Designing a minibinder against RNA polymerase subunit sigma-24

How can a small protein cover oily side chains without stranding the polar groups beside them? That is the problem posed by this site on RNA polymerase subunit sigma-24 from Myxococcota. Its mostly helical surface mixes leucines and aromatic rings with acids, a glutamine and a histidine, and polar groups that lose their water generally need a new partner.

The target sequence, possibly one domain of the full protein: MTLERLEALYREHFDYVFSSARRLGVRREEVDDIVQETFLRIHRLAGGEEPENMRAWIFAVLLRVVQHYHRAQRRRSSEAGERLEALEAPSNDPESRAQSNEDVRMLEAILDKLDPSKRAVLVLADLEEKTILEIAQILGLNANTAASRLRAARDELAEAIARYQARDQWRLR

The starting binder, 79 residues long: MSIFDEALEYLEEQKRRLRRARRRPGADRAALRAIFRRVERNYRKYMRLLDEAGAGDAAYEREKAVLFIYYHSARRLAR

Predicted complex (target, then binder):
Amino acid sequence: MTLERLEALYREHFDYVFSSARRLGVRREEVDDIVQETFLRIHRLAGGEEPENMRAWIFAVLLRVVQHYHRAQRRRSSEAGERLEALEAPSNDPESRAQSNEDVRMLEAILDKLDPSKRAVLVLADLEEKTILEIAQILGLNANTAASRLRAARDELAEAIARYQARDQWRLR
Amino acid sequence: MSIFDEALEYLEEQKRRLRRARRRPGADRAALRAIFRRVERNYRKYMRLLDEAGAGDAAYEREKAVLFIYYHSARRLAR
């Protein structure tokens, strides 16, 4: 991949990768490193034809980087013990806090409880509008596995949303 | 050591330096930007050296792309 092409992809997709990483549970202080790793992988993996759906391909690369990040976070939390984990970071980026607080925090909490493989198919299907065949191709799954995992992920999401809505009827409107 | 290997080591070290400076109590945006101005000068120098050493070579384009990504990651640390 040429430098000129990578610059174009970086400029066009930086905000998408940054915001997608945040929606996938990457903490604000770590998101720039995740974006860097994502674009380094995009560069390494781009050895032939560019995919027809660049956003889907970029998202697939991001998901693998984020999956590794979550595994590292769980290991770090286990080593640090529950005491340090209970002292969570109190604030997000001030500019975005007011507009995204309630909805984003609830969605992030629901997604954080899903196992990463279910979260991946769910985000591809329901946020990126990918077909089962596209999801299977992106994730290296057969179509039956992608379909059954998506159904399971949607069932879990629906249950979690219903629970939040029941508690949240004080909510919110 | 190749031009690329030297440039990559430099950018990695400068990213570590920027992270340390950013985390200090009373971190000063002007100090971060002073560090980054030097990073920018050296990045441009390395990119020029790679242009001179390997114009038109596909491996050279890959090396420049990697340095581009590292440079912009450093730029974000200096914001």
């Amino acid at each position: 991949m040429t430098l000129e092409r990578l610059e174009a992809l970086y400029r066009e997709h930086f905000d998408y990768v940054f915001s997608s990483a945040r929606r996938l549970g990457v903490r604000r202080e770590e998101v720039d490193d995740i974006v860097q790793e994502t674009f380094l992988r995009i560069h390494r993996l781009a050895g032939g034809e560019e995919p027809e759906n660049m956003r889907a391909w970029i998202f697939a690369v991001l998901l693998r980087v984020v999956q590794h990040y979550h595994r590292a976070q769980r290991r770090r939390s286990s080593e640090a013990g529950e005491r340090l984990e209970a002292l969570e970071a109190p604030s997000n980026d001030p500019e975005s806090r007011a507009q995204s607080n309630e909805d984003v925090r609830m969605l992030e909490a629901i997604l954080d409880k899903l196992d990463p493989s279910k979260r991946a198919v769910l985000v591809l299907a329901d946020l990126e509008e990918k077909t089962i065949l596209e999801i299977a191709q992106i994730l290296g799954l057969n179509a039956n596995t992608a379909a059954s995992r998506l159904r399971a992920a949607r069932d879990e999401l629906a249950e979690a949303i219903a629970r939040y809505q029941a508690r949240d009827q004080w909510r919110l409107r | 050591m190749s031009i690329f290997d030297e440039a990559l080591e430099y950018l990695e070290e400068q990213k570590r330096r920027l992270r340390r400076a950013r985390r200090r109590p009373g971190a000063d945006r002007a100090a971060l930007r002073a560090i980054f101005r030097r990073v920018e000068r050296n990045y441009r120098k390395y990119m020029r050296l790679l242009d001179e050493a390997g114009a038109g070579d596909a491996a050279y384009e890959r090396e420049k792309a990697v340095l581009f990504i590292y440079y912009h990651s450093a730029r974000r640390l200096a914001r």

The binder's third helix lies along target residues including L3, L6, Y10, L40 and H43, while its first helix reaches target D33 and Q36. All structures and effects here are computed rather than measured, with each outcome drawn from a comparison of predicted interfaces. Every candidate is made from the best design so far, called the template, and judged against it.

1. What does A to I at position 65 do? This alanine in the binder's third helix touches only target H43. Result: The change is predicted to strengthen binding, and it enters the template. Isoleucine keeps H43 and also reaches target M1, T2, L3 and L6, while binder E61 gains contact with target T2. A medium-sized side chain seems to fit this space, though the added contacts may not be the whole explanation.

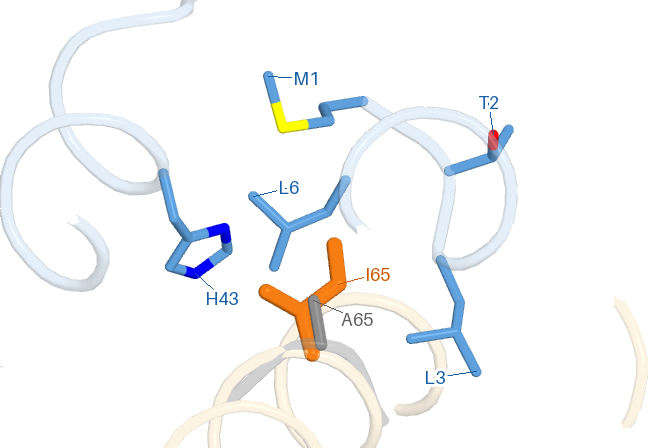
A to I at position 65, with the old side chain in gray, the new one in orange, and target M1, T2, L3, L6 and H43 in blue. Throughout, dashed lines are the polar contacts of just the one model drawn; the text follows the consensus of the predictions, so the two can differ.

2. How does H to M at position 72 fare? The histidine, farther along the third helix, rests against target Y10. Result: The modelled interface improves, and methionine is carried forward. Its partner is still Y10, so the contacts alone do not explain the gain. A flexible chain may settle against the tyrosine more easily than a rigid ring does.

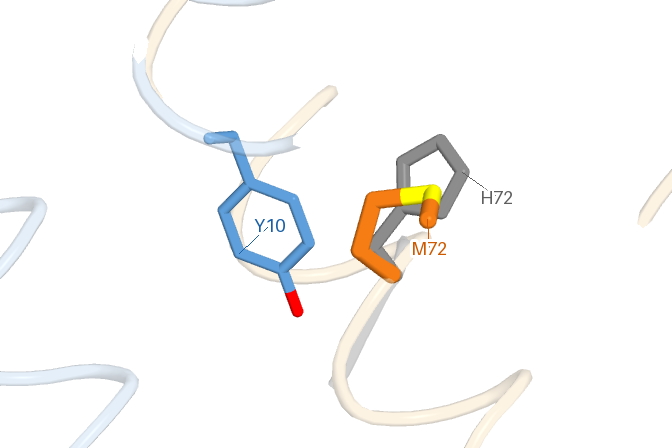
H to M at position 72, beside target Y10.

3. What happens with I to F at position 65? The template's isoleucine contacts target M1, T2, L3, L6 and H43. Result: This candidate ranks far worse, so isoleucine stays. Phenylalanine gains target E7 but loses M1 and T2, and binder E61 loses both its contact with T2 and its hydrogen bond to the target backbone at L3. Binder F68 also parts from L3 and meets target R11. The ring is probably too bulky, disturbing how its neighbors sit.

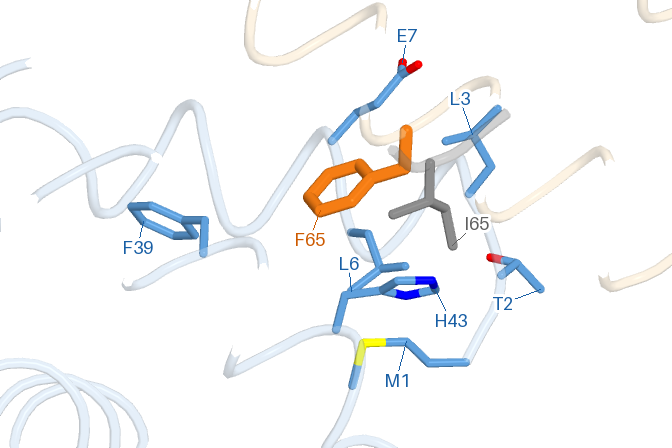
I to F at position 65, among target M1, T2, L3, L6, E7, F39 and H43.

4. What comes of R to S at position 62? This arginine, early in the third helix, leans against target H43. Result: Serine is expected to enhance affinity and joins the template. It forms a hydrogen bond with H43, and binder E61 gains packing against target L3. A short hydroxyl-bearing side chain plausibly suits the histidine better than a long, positively charged one.

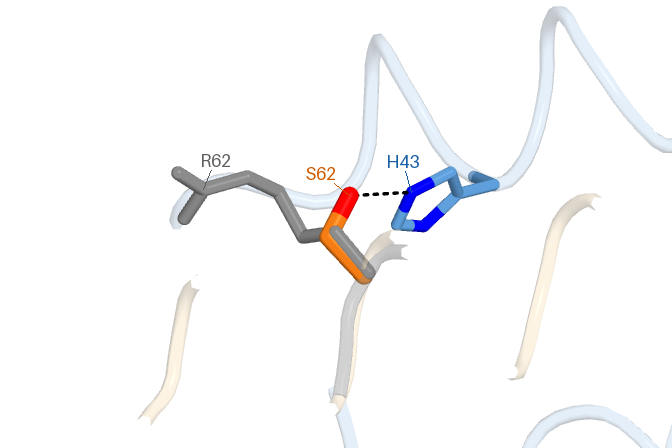
R to S at position 62, next to target H43.

5. How about I to D at position 65? The isoleucine spans the space between target H43 and the M1, T2, L3 and L6 cluster. Result: Predicted binding is reduced, and the change is dropped. Aspartate hydrogen bonds to H43 and touches L6, but gives up the other three, while binder E61 loses its hold on target T2 and L3. The new bond probably cannot repay the cost of putting a charge beside leucines.

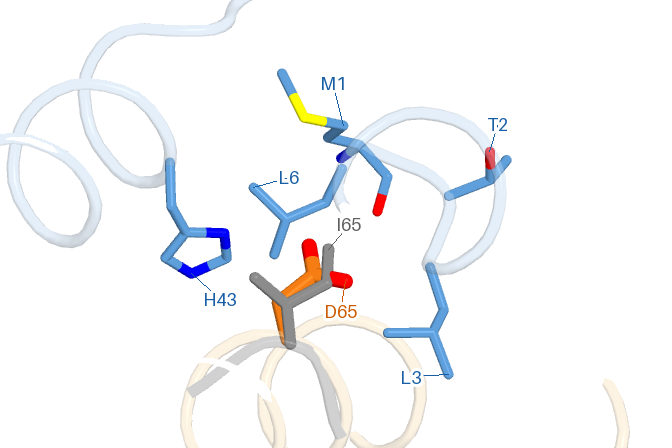
I to D at position 65, with target M1, T2, L3, L6 and H43.

6. What is the effect of Y to H at position 70? In the template, this third-helix tyrosine lies against target Q36 and L40. Result: The modelled interface deteriorates, so tyrosine remains. Histidine keeps Q36 but loses L40, and a salt bridge that the template makes between binder K15 and target D33 disappears. The smaller, more polar ring likely leaves the leucine less well covered.

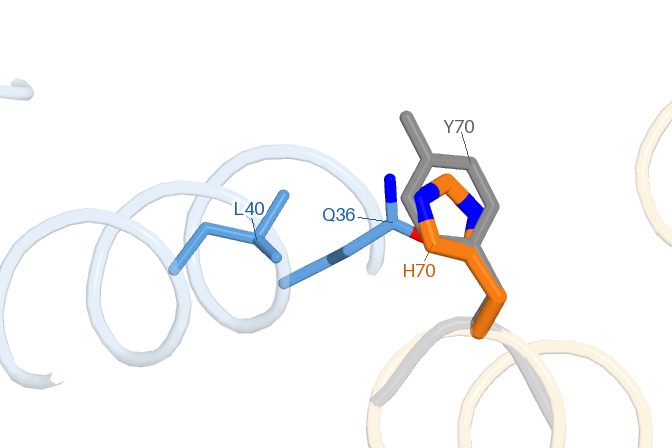
Y to H at position 70, near target Q36 and L40.

7. What do R to K at position 19 and S to T at position 73 do together? The arginine, on the first helix, forms a salt bridge with target D33, and the serine, on the third, touches and hydrogen bonds to target Q36. Result: The pair ranks better, and both changes enter the template. Each new residue keeps those interactions, while binder L77 gains contact with target D32 and binder K15 loses its hydrogen bond to Q36. Threonine's extra methyl group may tighten the packing, but neither change is tested alone, so neither can take the credit.

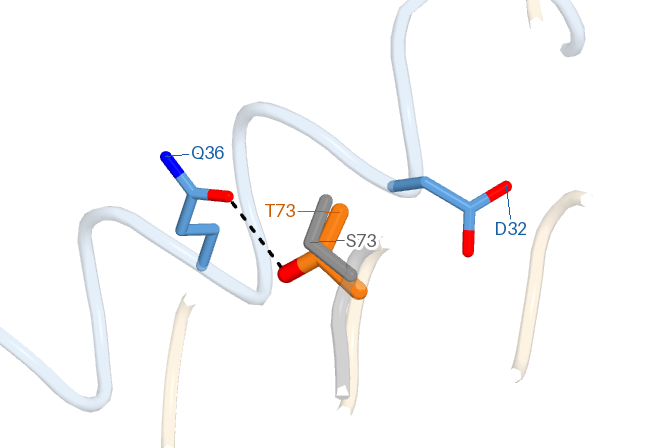
S to T at position 73, with target D32 and Q36.

8. Where does K to R at position 15 lead? This first-helix lysine makes a salt bridge with target D33. Result: Predicted binding is essentially unchanged, and the template keeps lysine. Arginine preserves the bridge, binder K19 adds packing against D33, and binder R22 pairs with target D32. These additions may bring little because charged groups at a surface are already well served by water.

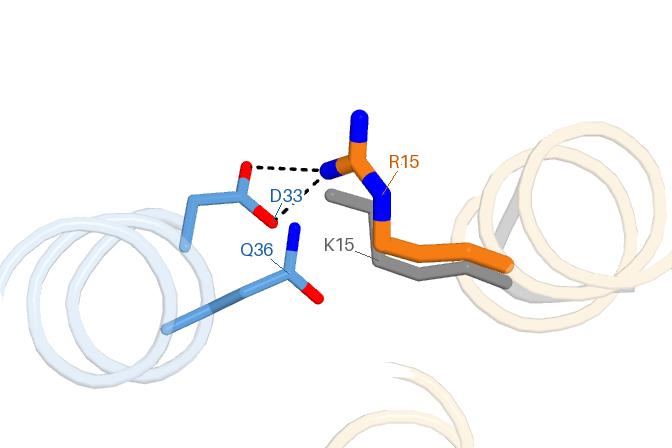
K to R at position 15, alongside target D33 and Q36.

9. What does F to W at position 68 bring? The phenylalanine, midway along the third helix, contacts target L3, L6, E7 and Y10. Result: The candidate ranks about level with the template and is not adopted. Tryptophan keeps the same partners and adds a hydrogen bond to E7. There appears to be room for the larger ring, but its bond may merely replace one that the glutamate makes with water.

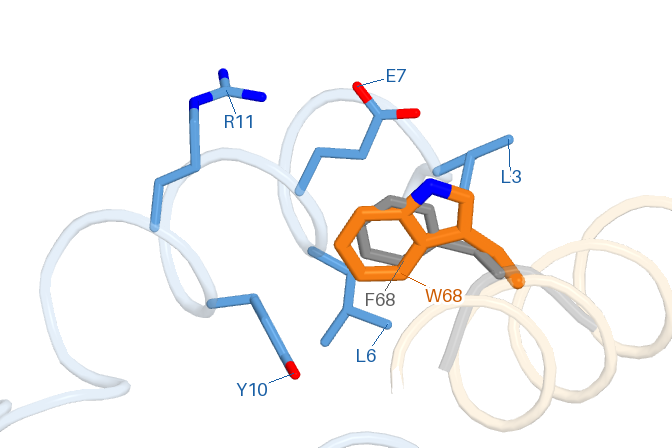
F to W at position 68, among target L3, L6, E7, Y10 and R11.

10. How does M to Q at position 72 compare? The methionine sits against target Y10. Result: The modelled interface holds roughly steady, and methionine stays. Glutamine also contacts Y10, while binder R76 loses its packing against target D32. Glutamine is polar but similar in length and flexibility, which suggests that this spot does not require an oily side chain.

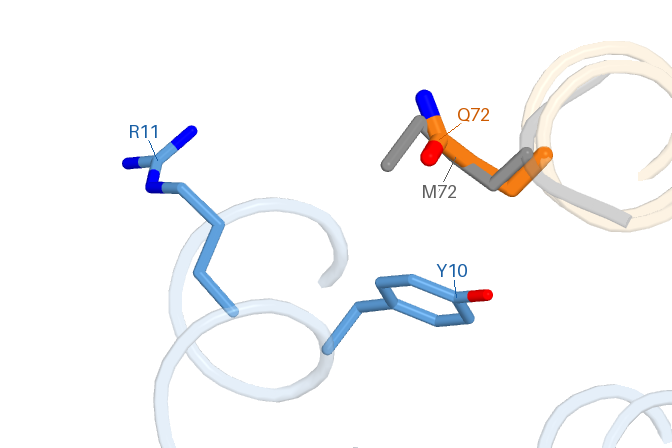
M to Q at position 72, with target Y10 and R11.

11. What follows from M to R at position 72? Target Y10 is the methionine's only partner. Result: Little change in affinity is expected, so the template stands. Arginine lies against Y10, and binder R76 again stops packing against target D32. The hydrocarbon stretch of arginine may serve much as methionine does.

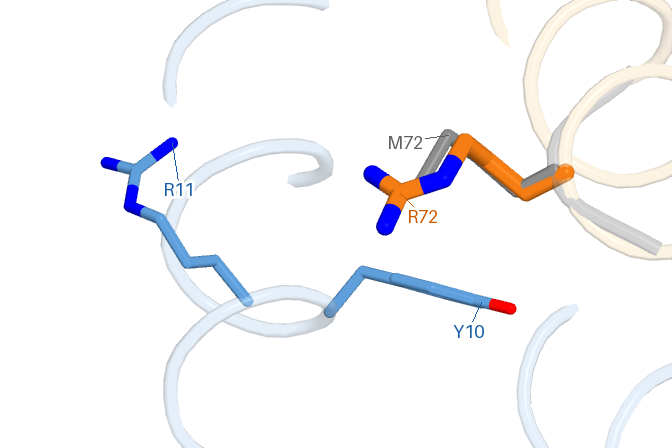
M to R at position 72, near target Y10 and R11.

12. And what of M to K at position 72? The residue replaced is again the methionine on target Y10. Result: Lysine ranks about the same and is not carried forward. It retains Y10, with the same loss of packing between binder R76 and target D32. Methionine, glutamine, arginine and lysine all behave alike in the predictions, so a long, flexible chain seems to matter more than its tip.

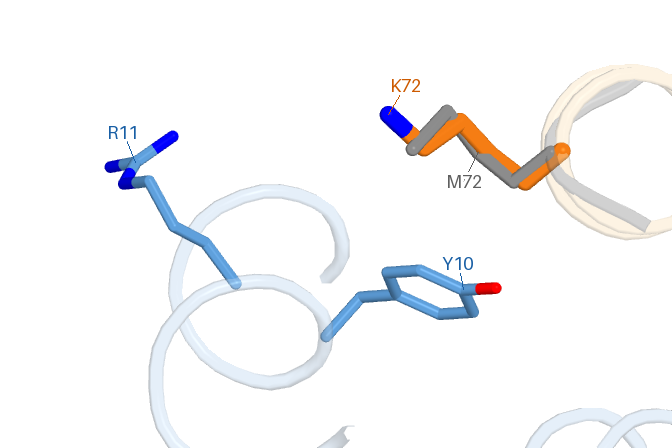
M to K at position 72, beside target Y10 and R11.

13. What happens with K to Q at position 15? The lysine pairs its charge with target D33. Result: Predicted binding stays about where it is, as does the template. Glutamine trades the salt bridge for a hydrogen bond to target Q36, and binder R76 loses packing against target D32. One polar contact may be standing in for another, making a positive charge optional here.

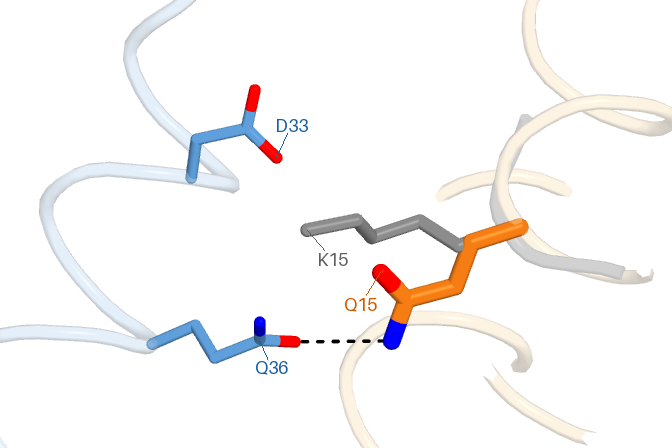
K to Q at position 15, with target D33 and Q36.

14. How do S to M at position 62 and K to E at position 64 fare together? On the third helix, the serine hydrogen bonds to target H43 and the lysine only grazes target L3. Result: The pair is predicted to weaken binding greatly and is discarded. The binder can no longer be placed reliably on the target, so no new contacts can be described. Losing the serine's hydrogen bond or adding negative charge near the target's acids could be responsible, but the two changes cannot be separated.

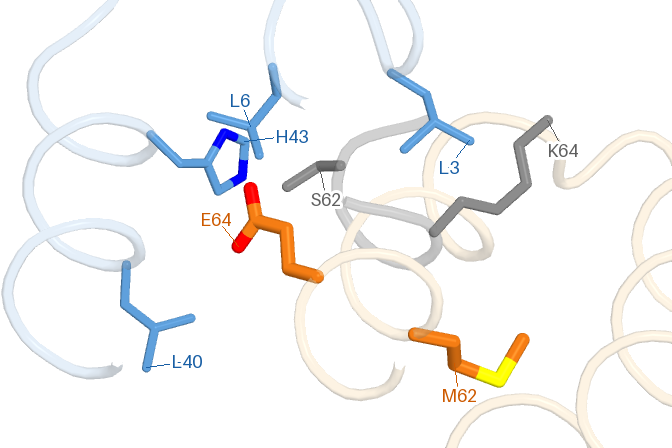
S to M at position 62 and K to E at position 64, laid onto the template's pose, with target L3, L6, L40 and H43.

15. What is the effect of I to S at position 65? The isoleucine touches target M1, T2, L3, L6 and H43. Result: The two designs rank about equally, and isoleucine is retained. Serine touches only H43, and binder E61 loses contact with target T2. The contacts do not explain this tie, since alanine, which also touches only H43, ranks below isoleucine in an earlier template. Avoiding bulk and negative charge may matter more here than filling the space.

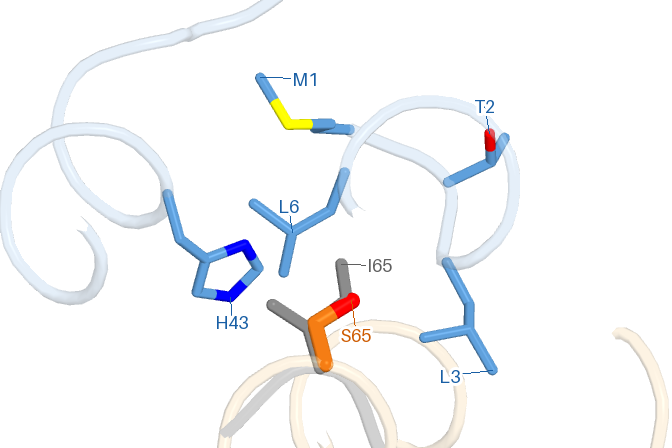
I to S at position 65, among target M1, T2, L3, L6 and H43.

16. What comes of F to I at position 68? The phenylalanine ring meets target L3, L6, E7 and Y10. Result: Isoleucine is expected to reduce affinity, so phenylalanine stays. The new side chain reaches only L3 and E7. Binder I65 loses target M1, and binder E61 loses target T2 along with its hydrogen bond to the L3 backbone. The cost may come from this wider loosening around the start of the target chain.

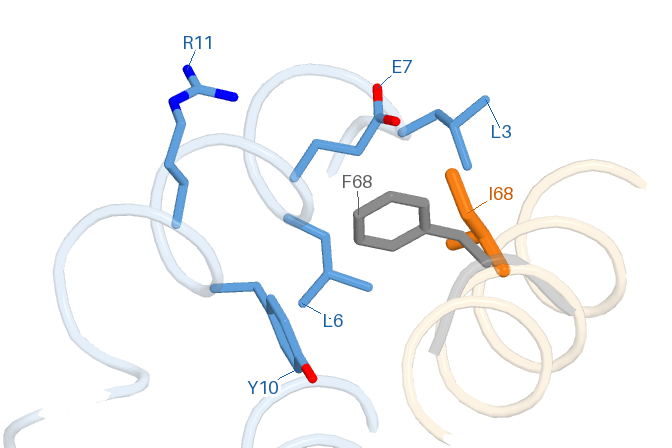
F to I at position 68, with target L3, L6, E7, Y10 and R11.

17. How does F to T at position 68 turn out? The template's ring again bridges target L3, L6, E7 and Y10. Result: Predicted binding is about unchanged, and the template is kept. Like isoleucine, threonine reaches only L3 and E7, and binder E61 and I65 lose target T2 and M1, respectively. Here, however, the hydrogen bond from E61 to the L3 backbone survives. That may account for the difference, which the lost ring contacts alone cannot.

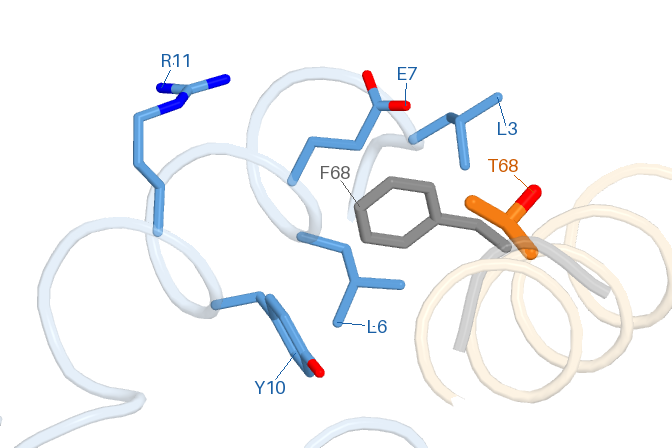
F to T at position 68, near target L3, L6, E7, Y10 and R11.

The best design overall is candidate 7, which ranks far better than the start and has a confidently predicted interface. It carries R to K at position 19, R to S at position 62, A to I at position 65, H to M at position 72 and S to T at position 73.

Its sequence: MSIFDEALEYLEEQKRRLKRARRRPGADRAALRAIFRRVERNYRKYMRLLDEAGAGDAAYESEKIVLFIYYMTARRLAR

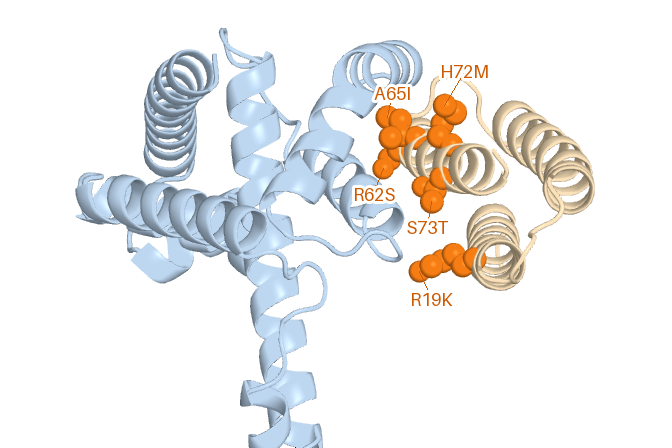
The whole final complex, with the target in pale blue, the binder in pale orange and the side chains that differ from the start as orange spheres.

For this target, the predictions favor a helix with a largely hydrophobic center and polar contacts on either side. Binder V66 and Y70 cover target L40, while binder I69 meets target L6, Q36, F39 and L40. Of these, only position 70 is tested, and tyrosine is preferred to histidine. Position 65 suits an uncharged side chain of modest size, isoleucine or serine. Position 68 accepts phenylalanine, tryptophan or threonine, and position 72 favors a long, flexible chain against target Y10.

Around that center, the favored design hydrogen bonds from binder S62 to target H43, from binder T73 to target Q36, and from binder E61 to the target backbone at L3. That last bond is missing in several candidates that rank worse, so it looks worth preserving. Binder K15, K19 and R76 meet the target acids D33 and D32, although arginine or glutamine serves about as well at position 15, and K19 and T73 are supported only as a pair. The predictions argue against aspartate at position 65 and isoleucine at position 68, and most strongly against phenylalanine at position 65 or methionine at position 62 combined with glutamate at position 64.